A methionine on one strand of the target, a bacterial Roadblock/LC7 family protein, lies against a tyrosine, a valine and a tryptophan of the starting nanobody. The binder's CDR3 covers the neighboring loop and helices, while CDR2 meets a histidine-bearing patch.

Target sequence: MSLDKGLQKVMSEVPGCIACGYVDMVSGMNLGVKTVESHPAEVIELVAAATAEMFQGQTISMIERLFKKARGVKDDGSHFINEIIFTSGNLIHVMLRGKKHTEHALVVVCPTSTNLGMALSKARLVLESVENSL

Starting nanobody: QVQLQESGGGLVQPGGSLRLSCAASGFTFSKFIMYWVRQAPEKGLEWVSTIGAKDKRTYYKDSVKGRFTVSRDNAKNTLYLQMNSLKPEDAAQYYCAAYWRVNGIRTGYRGQGTQVTVSS

This is the structural model for those sequences.
């Protein structure tokens, strides 16, 4: 299965999904994207870079180091944030760190009218299919 | 001083093949994920392929999957891209790149690139 087909599955299985993307958080690049309407490429790339910063940027990395130090745990390079969910305007954003590829994230965007619990549940289920399409 | 130097580009007919090389120095090559990216005249920088450091796991943009093969020789500090069945849409400046994060700060290096031209 191609990444494009994996992202098509996200679009069909997550209720109300209007956009999804797959991000390499090390480089901040999109590896793939699907949207119901076209968007300027620079906006899509900016969203990917922002995703990477939210999961592994400077502020979060500082918190990870301090938390590990306080617990007496050596810094093994692991990351604490697995999922980020937020709303902006009329949109819900669901961002899931890969389980197989922990340097990747699936980004899913739905209208705020979408049932969040269902969207999150479906996004978690389809994540494995997306990772396996790489 | 980190250096990445691409070579192997050129002019090829549709359906042809090219092998790109990237010589790396100034860092511990075997420890870092390596990337091929490209830039066509009317497009921004586009991801093409990734190869993992230790596990050597490979990933490809869908449009090149099955036609391109990324590989690395950690003993020679060299990254390769074998490009088969080339199409006009593959014409671009190709760059080898390394990205990593230190304390959350993304650091990236990219070579000068090598030109791939596909013309009938």
């Amino acid at each position: 299965m191609s990444l494009d087909k994996g992202l098509q599955k996200v679009m069909s299985e997550v209720p109300g999904c209007i956009a999804c993307g797959y991000v390499d958080m090390v480089s901040g690049m999109n590896l793939g994207v699907k949207t119901v309407e076209s968007h300027p490429a620079e906006v899509i790339e900016l969203v990917a870079a922002a995703t990477a910063e939210m999961f592994q940027g400077q502020t979060i990395s500082m918190i990870e180091r301090l938390f590990k130090k306080a617990r007496g745990v050596k810094d093994d390079g692991s990351h604490f944030i697995n999922e980020i969910i937020f709303t902006s305007g009329n949109l819900i954003h669901v961002m899931l760190r890969g389980k197989k590829h922990t340097e990747h994230a699936l980004v899913v965007v739905c209208p705020t009218s979408t049932n969040l619990g269902m969207a999150l549940s479906k996004a978690r289920l389809v994540l494995e299919s997306v990772e396996n399409s790489l | 001083q980190v250096q990445l130097q691409e070579s192997g580009g050129g002019l090829v007919q549709p359906g042809g093949s090219l092998r790109l090389s990237c010589a790396a120095s100034g860092f511990t090559f075997s420890k870092f994920i390596m990337y091929w990216v490209r830039q066509a005249p009317e497009k921004g920088l586009e991801w093409v392929s990734t190869i993992g450091a230790k596990d050597k796991r490979t990933y490809y943009k869908d449009s090149v999957k099955g036609r391109f093969t990324v590989s690395r020789d950690n003993a020679k500090n060299t990254l390769y891209l074998q490009m088969n069945s080339l199409k006009p849409e593959d014409a671009a400046q190709y760059y080898c790149a390394a990205y990593w994060r230190v304390n959350g700060i993304r650091t990236g290096y990219r070579g000068q690139g090598t030109q791939v031209t596909v013309s009938s």

All structures are computed rather than measured, as is every verdict on whether a swap strengthens, weakens or maintains binding. Numbering is sequential along each chain, not by an antibody scheme, and all swaps are in the binder.

## Mutant 1: positions 99 and 103

Tyrosine 99 to phenylalanine comes with asparagine 103 to phenylalanine, both in CDR3. Tyr99 rests on target Val26 and Ser27, and Asn103 hydrogen-bonds to target Arg65. The mutant is predicted to bind far worse, with no reliable placement on the target. This pairing alone cannot show which swap is responsible.

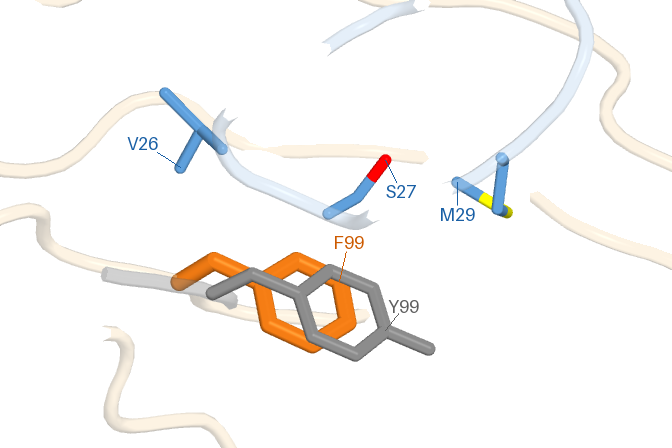
Tyrosine 99 (gray) to phenylalanine (orange), overlaid on the earlier pose, with target Val26, Ser27 and Met29 (blue). Throughout, dashed lines are the polar contacts of just the one model drawn; only those that persist from model to model count as bonds in the text.

## Mutant 2: positions 99 and 106

Tyrosine 99 to alanine is paired with arginine 106 to serine. Both original residues lean on target Ser27, and Arg106 hydrogen-bonds to its backbone. The pair is predicted to be very harmful. No convincing complex forms, perhaps because the short replacements leave that loop uncovered.

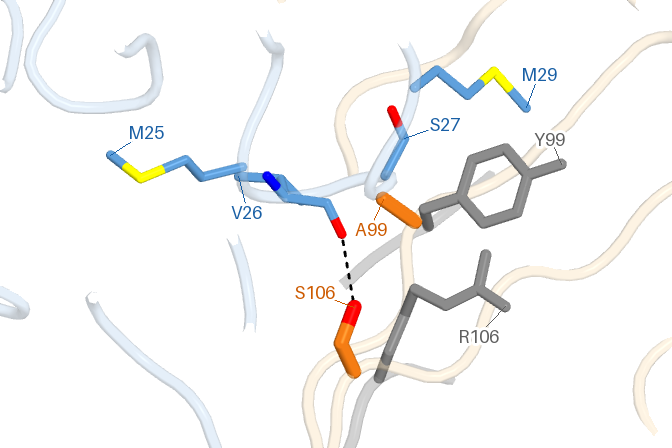
Tyrosine 99 to alanine and arginine 106 to serine, near target Val26 and Ser27.

## Mutant 3: position 101

Arginine 101 to phenylalanine replaces a CDR3 residue that forms a salt bridge with target Glu53 and a hydrogen bond to the Met25 backbone. Predicted binding is far worse, and the pose becomes uncertain. A phenyl ring can make neither polar interaction, which probably explains the loss.

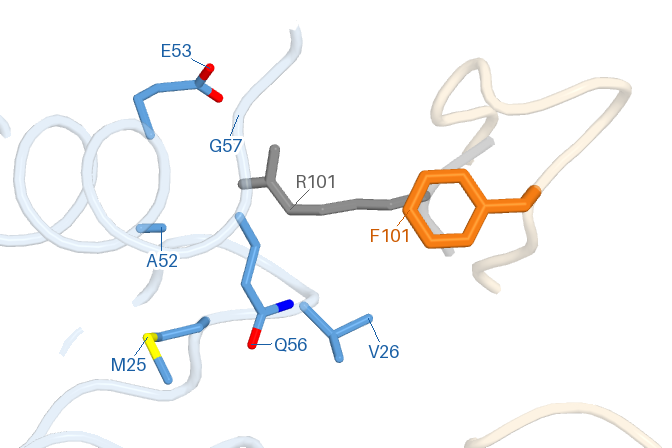
Arginine 101 to phenylalanine, overlaid on the earlier pose, with target Met25 and Glu53.

## Mutant 4: position 35

In CDR1, tyrosine 35 to tryptophan alters a residue that hydrogen-bonds to target Asp24 and nestles against Ser27 and Met29. This mutant is predicted to bind much worse. It finds no dependable pose, suggesting that the larger ring, lacking the hydroxyl, fits poorly.

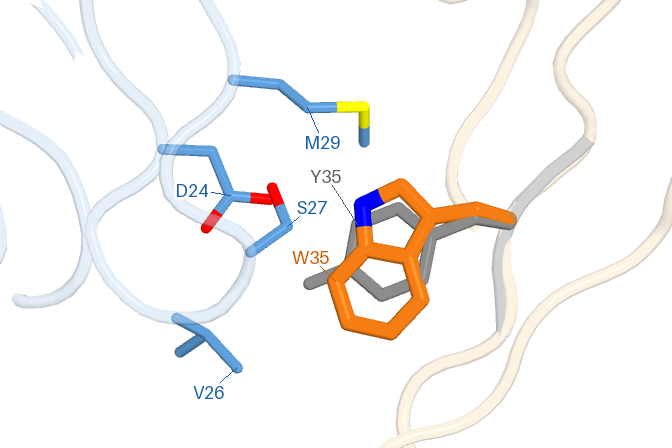
Tyrosine 35 to tryptophan, overlaid on the earlier pose, with target Asp24, Ser27 and Met29.

## Mutant 5: position 57

Arginine 57 to serine affects CDR2, where the arginine hydrogen-bonds to target His101 but sits near the like charge of Lys100. The swap is predicted to be harmless, though it is not kept. Ser57 makes no lasting contact. Elsewhere, binder Tyr59 leaves target His104, while binder Tyr99 and Gly104 gain contacts with target Met29 and Gln58. Relief from repulsion may offset the lost bond.

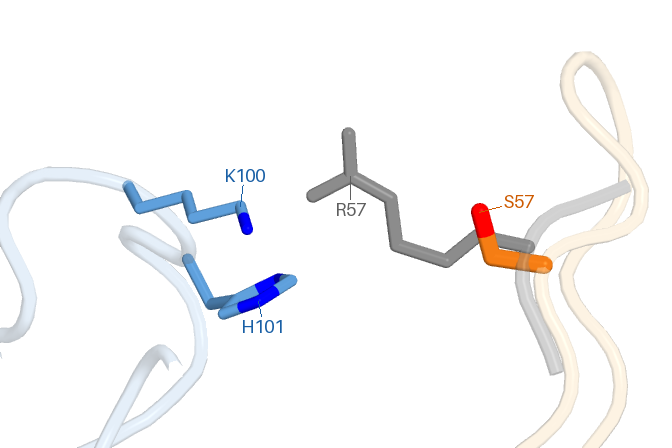
Arginine 57 to serine, with target Lys100 and His101.

## Mutant 6: position 104

Glycine 104 to serine adds a side chain where the CDR3 backbone hydrogen-bonds to target Ser61. It is predicted to be highly damaging, leaving no trustworthy pose. The loop may need glycine's small size or backbone freedom to approach this helix.

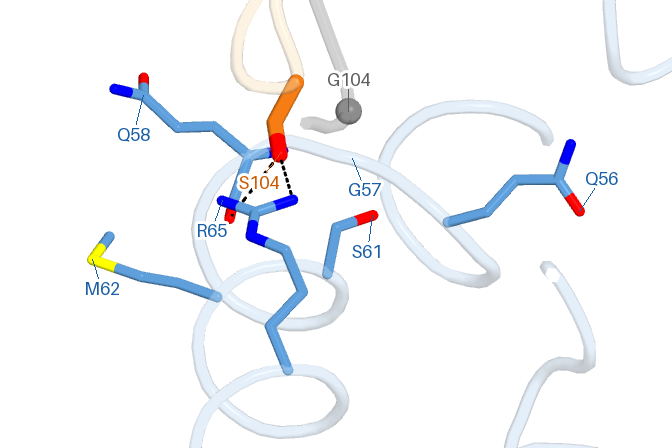
Glycine 104 to serine, with target Gln58, Ser61 and Arg65.

## Mutant 7: position 106

Arginine 106 to asparagine shortens the side chain that lies along target Ser27 and bonds to its backbone. The mutant is predicted to bind worse. Asn106 bonds to the target's Val26 backbone instead, and binder Arg101 meets target Ala52, apparently too little to replace the hold on Ser27.

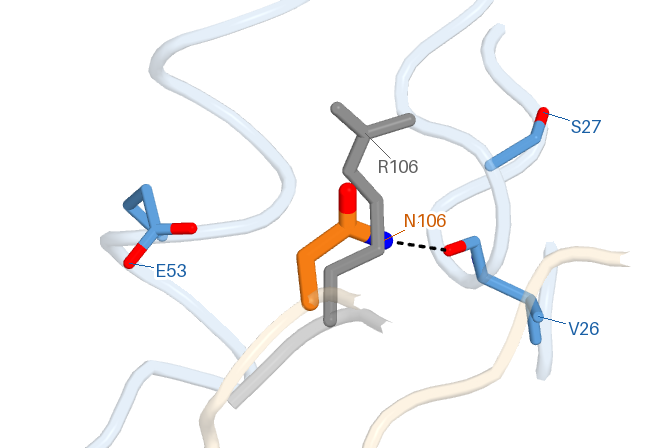
Arginine 106 to asparagine, with target Val26, Ser27 and Glu53.

## Mutant 8: position 104

Glycine 104 to aspartate puts a charge at the backbone contact with target Ser61. Far worse binding is predicted, and the binder has no settled position. Crowding or loop strain could be responsible, possibly compounded by burying a carboxylate.

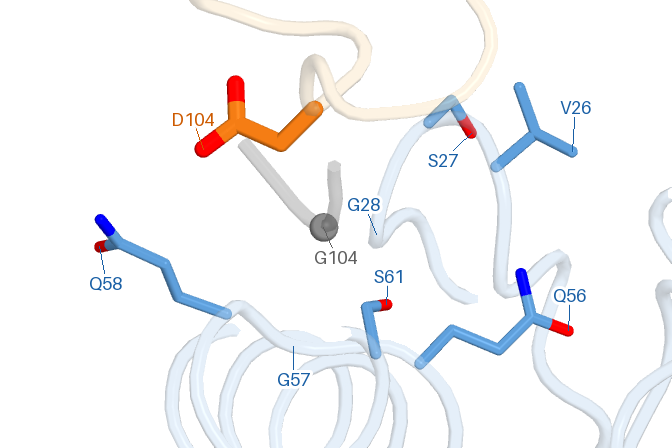
Glycine 104 to aspartate, overlaid on the earlier pose, with target Gln58 and Ser61.

## Mutant 9: position 106

Arginine 106 to leucine makes this partner of target Ser27 nonpolar. The swap is predicted to be very harmful, with no credible pose. Unlike arginine or asparagine, leucine offers no side-chain hydrogen bond to the target's backbone, which may be why it fares worse than either.

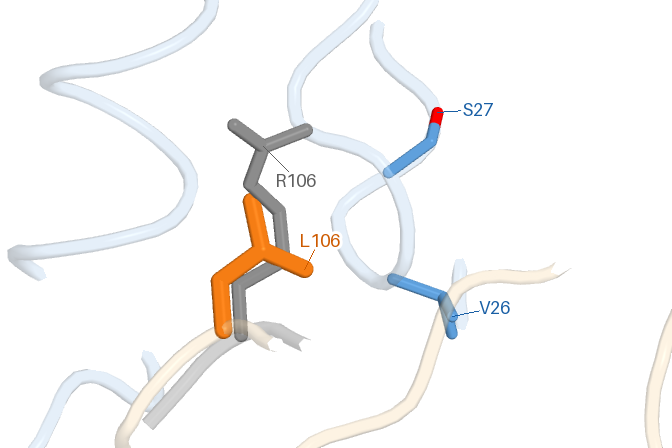
Arginine 106 to leucine, with target Val26 and Ser27.

## Mutant 10: position 57

Arginine 57 to tyrosine exchanges the charged neighbor of target Lys100 and His101 for a neutral ring. Predicted binding is about the same, so arginine stays. Tyr57 only grazes target Glu103, and binder Gly104 gains a backbone bond with target Gln58. The arginine's bond to His101 seems dispensable.

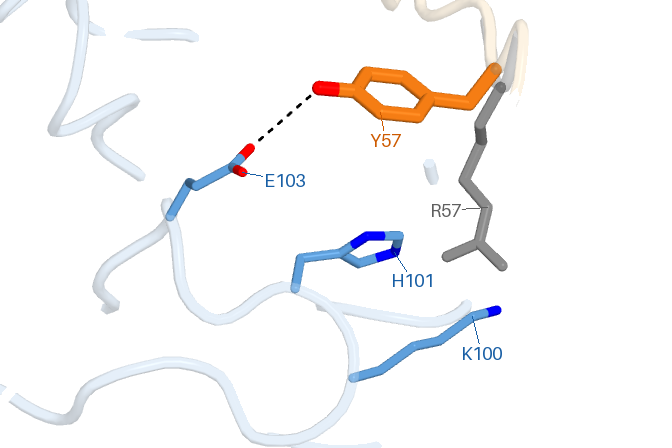
Arginine 57 to tyrosine, with target Lys100, His101 and Glu103.

## Mutant 11: position 103

Asparagine 103 to glycine removes the side chain bonded to target Arg65. This is predicted to be harmless, and the starting nanobody remains the best design so far. Gly103 just brushes target Gln58, Ser61 and Arg65, so the original bond probably contributes little.

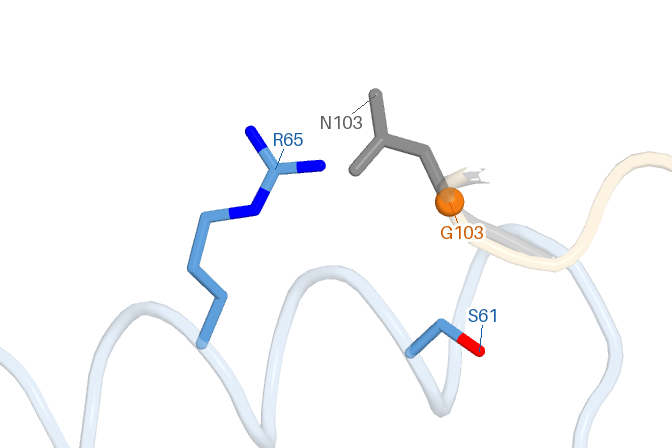
Asparagine 103 to glycine, with target Ser61 and Arg65.

## Mutant 12: position 33

Isoleucine 33 to asparagine changes a CDR1 residue with no consistent target contact. The mutant is predicted to bind better and becomes the best design so far. Asn33 hydrogen-bonds to target Glu103, and binder Arg57 gains a bond to the target's Lys100 backbone. An amide likely suits the nearby carboxylate better than a hydrocarbon does.

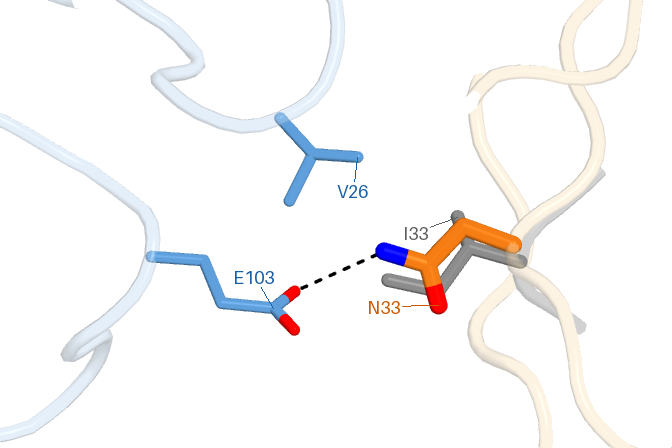
Isoleucine 33 to asparagine, with target Val26 and Glu103.

## Mutant 13: position 103

With Asn33 in place, asparagine 103 to glycine again removes the bond to target Arg65. Predicted binding holds level, and the swap is not carried forward. Gly103 makes the same faint contacts as before, supporting the idea that this side chain is optional.

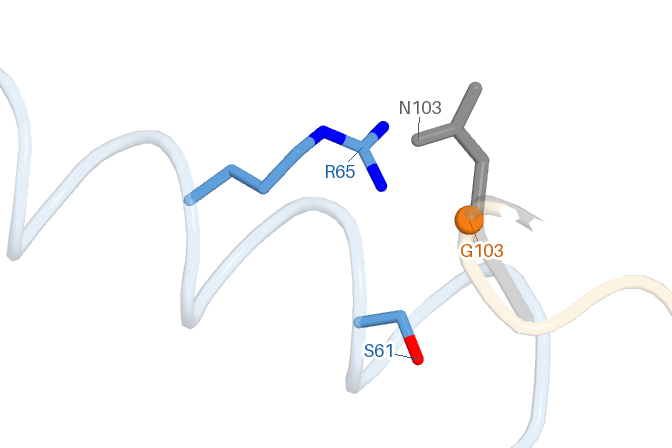
Asparagine 103 to glycine, beside target Ser61 and Arg65.

## Mutant 14: position 59

Tyrosine 59 to tryptophan enlarges a CDR2 residue that hydrogen-bonds to target His101 and presses against it, His104 and Leu134. The mutant is predicted to bind far worse than the best design so far. Trp59 keeps His104 and Leu134 but loses His101. Binder Tyr35, Arg57 and Arg101 also shed contacts, suggesting that the bulkier ring shifts the wider interface.

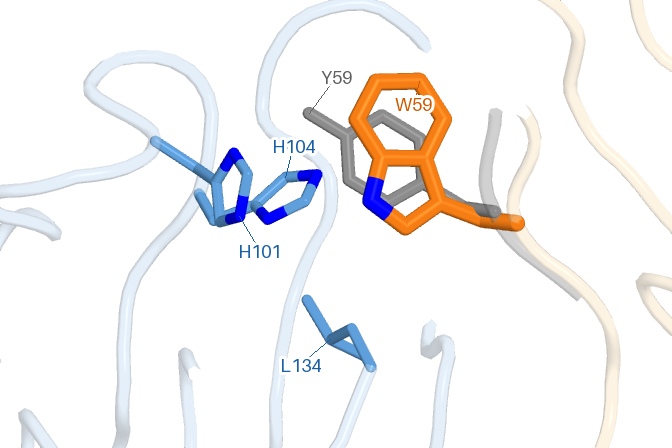
Tyrosine 59 to tryptophan, with target His101, His104 and Leu134.

## Mutant 15: position 99

Tyrosine 99 to phenylalanine, now alone, removes the hydroxyl from the ring on target Val26 and Ser27. The swap is predicted to be helpful and is kept alongside Asn33. Phe99 touches the same residues, so its contacts do not explain the gain. The result points to Phe103 as the problem in mutant 1, although that design lacks Asn33.

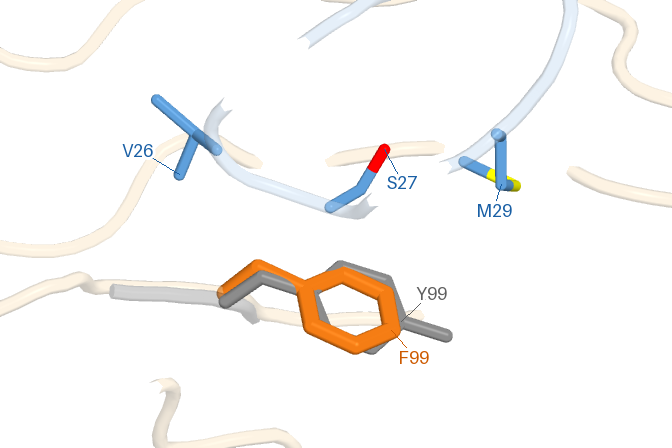
Tyrosine 99 to phenylalanine, with target Val26, Ser27 and Met29.

## Mutant 16: position 104

Glycine 104 to glutamine alters a residue whose backbone here bonds to target Gln58 and Ser61. Binding is predicted to be worse, so glycine stays. Gln104 rests on Gln58 without those bonds, and binder Ile105 loses its contact there. Binder Arg101 moves its hydrogen bond from target Met25 to Gln56, while binder Arg106 pairs with target Glu53. CDR3 seems to accommodate the side chain only by rearranging unfavorably.

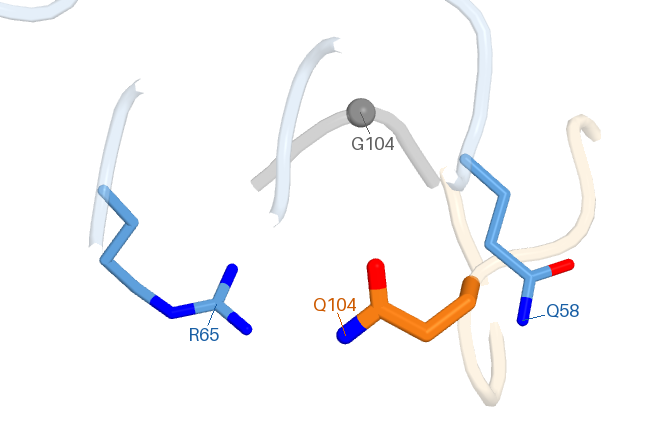
Glycine 104 to glutamine, with the old binder overlaid on the new pose, near target Gln58 and Arg65.

## Mutant 17: positions 52 and 100

Glycine 52 to arginine in CDR2 accompanies tryptophan 100 to glutamine in CDR3. Gly52 has no stable contact, and Trp100 only skims target Val26. Together they yield a mutant predicted to bind better, and both swaps are kept. Arg52 forms a salt bridge with target Glu103, while Gln100 remains marginal. The bridge is a plausible cause, but neither swap is tested alone.

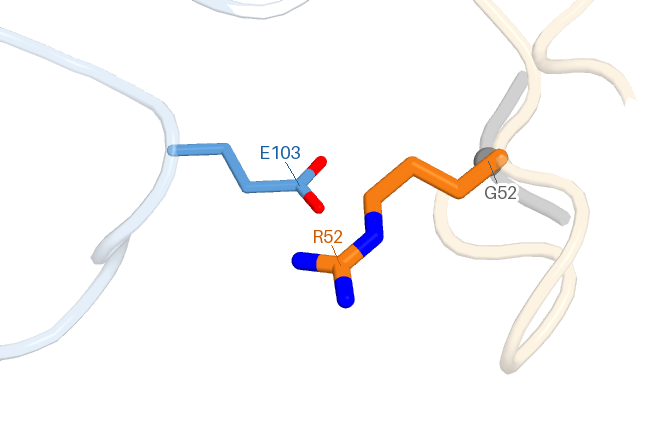
Glycine 52 to arginine, with target Glu103.

## The best design and what the target favors

Mutant 17 is the best overall, carrying Asn33, Arg52, Phe99 and Gln100. Its interface is confidently modelled, and it is predicted to bind far better than the start.

Final sequence: QVQLQESGGGLVQPGGSLRLSCAASGFTFSKFNMYWVRQAPEKGLEWVSTIRAKDKRTYYKDSVKGRFTVSRDNAKNTLYLQMNSLKPEDAAQYYCAAFQRVNGIRTGYRGQGTQVTVSS

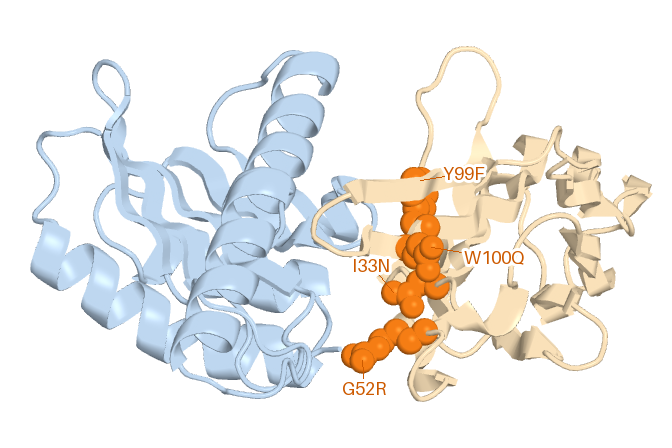
The final complex, with the target pale blue, the binder pale orange and side chains that differ from the start as orange spheres.

The predictions favor a close fit around the target's stretch from Asp24 to Met29. On the binder, that means Tyr35 bonded to Asp24, Phe99 over Val26 and Ser27, and Arg101 and Arg106 donating hydrogen bonds to the loop's backbone, with Arg101 also pairing with target Glu53. Binder Tyr59 suits the histidine patch, and Gly104 suits the approach to target Ser61. Target Glu103 appears to welcome polar partners: Asn33 and probably Arg52. Framework residues Val37, Trp47, Asp62 and Lys65 also touch the target, but their importance is untested.

Binder position 57 tolerates serine or tyrosine, and 103 tolerates glycine, though perhaps not a bulky ring. The predictions argue against tryptophan at 35 or 59, nonpolar replacements at 101 or 106, a shorter side chain at 106, and adding a side chain at 104.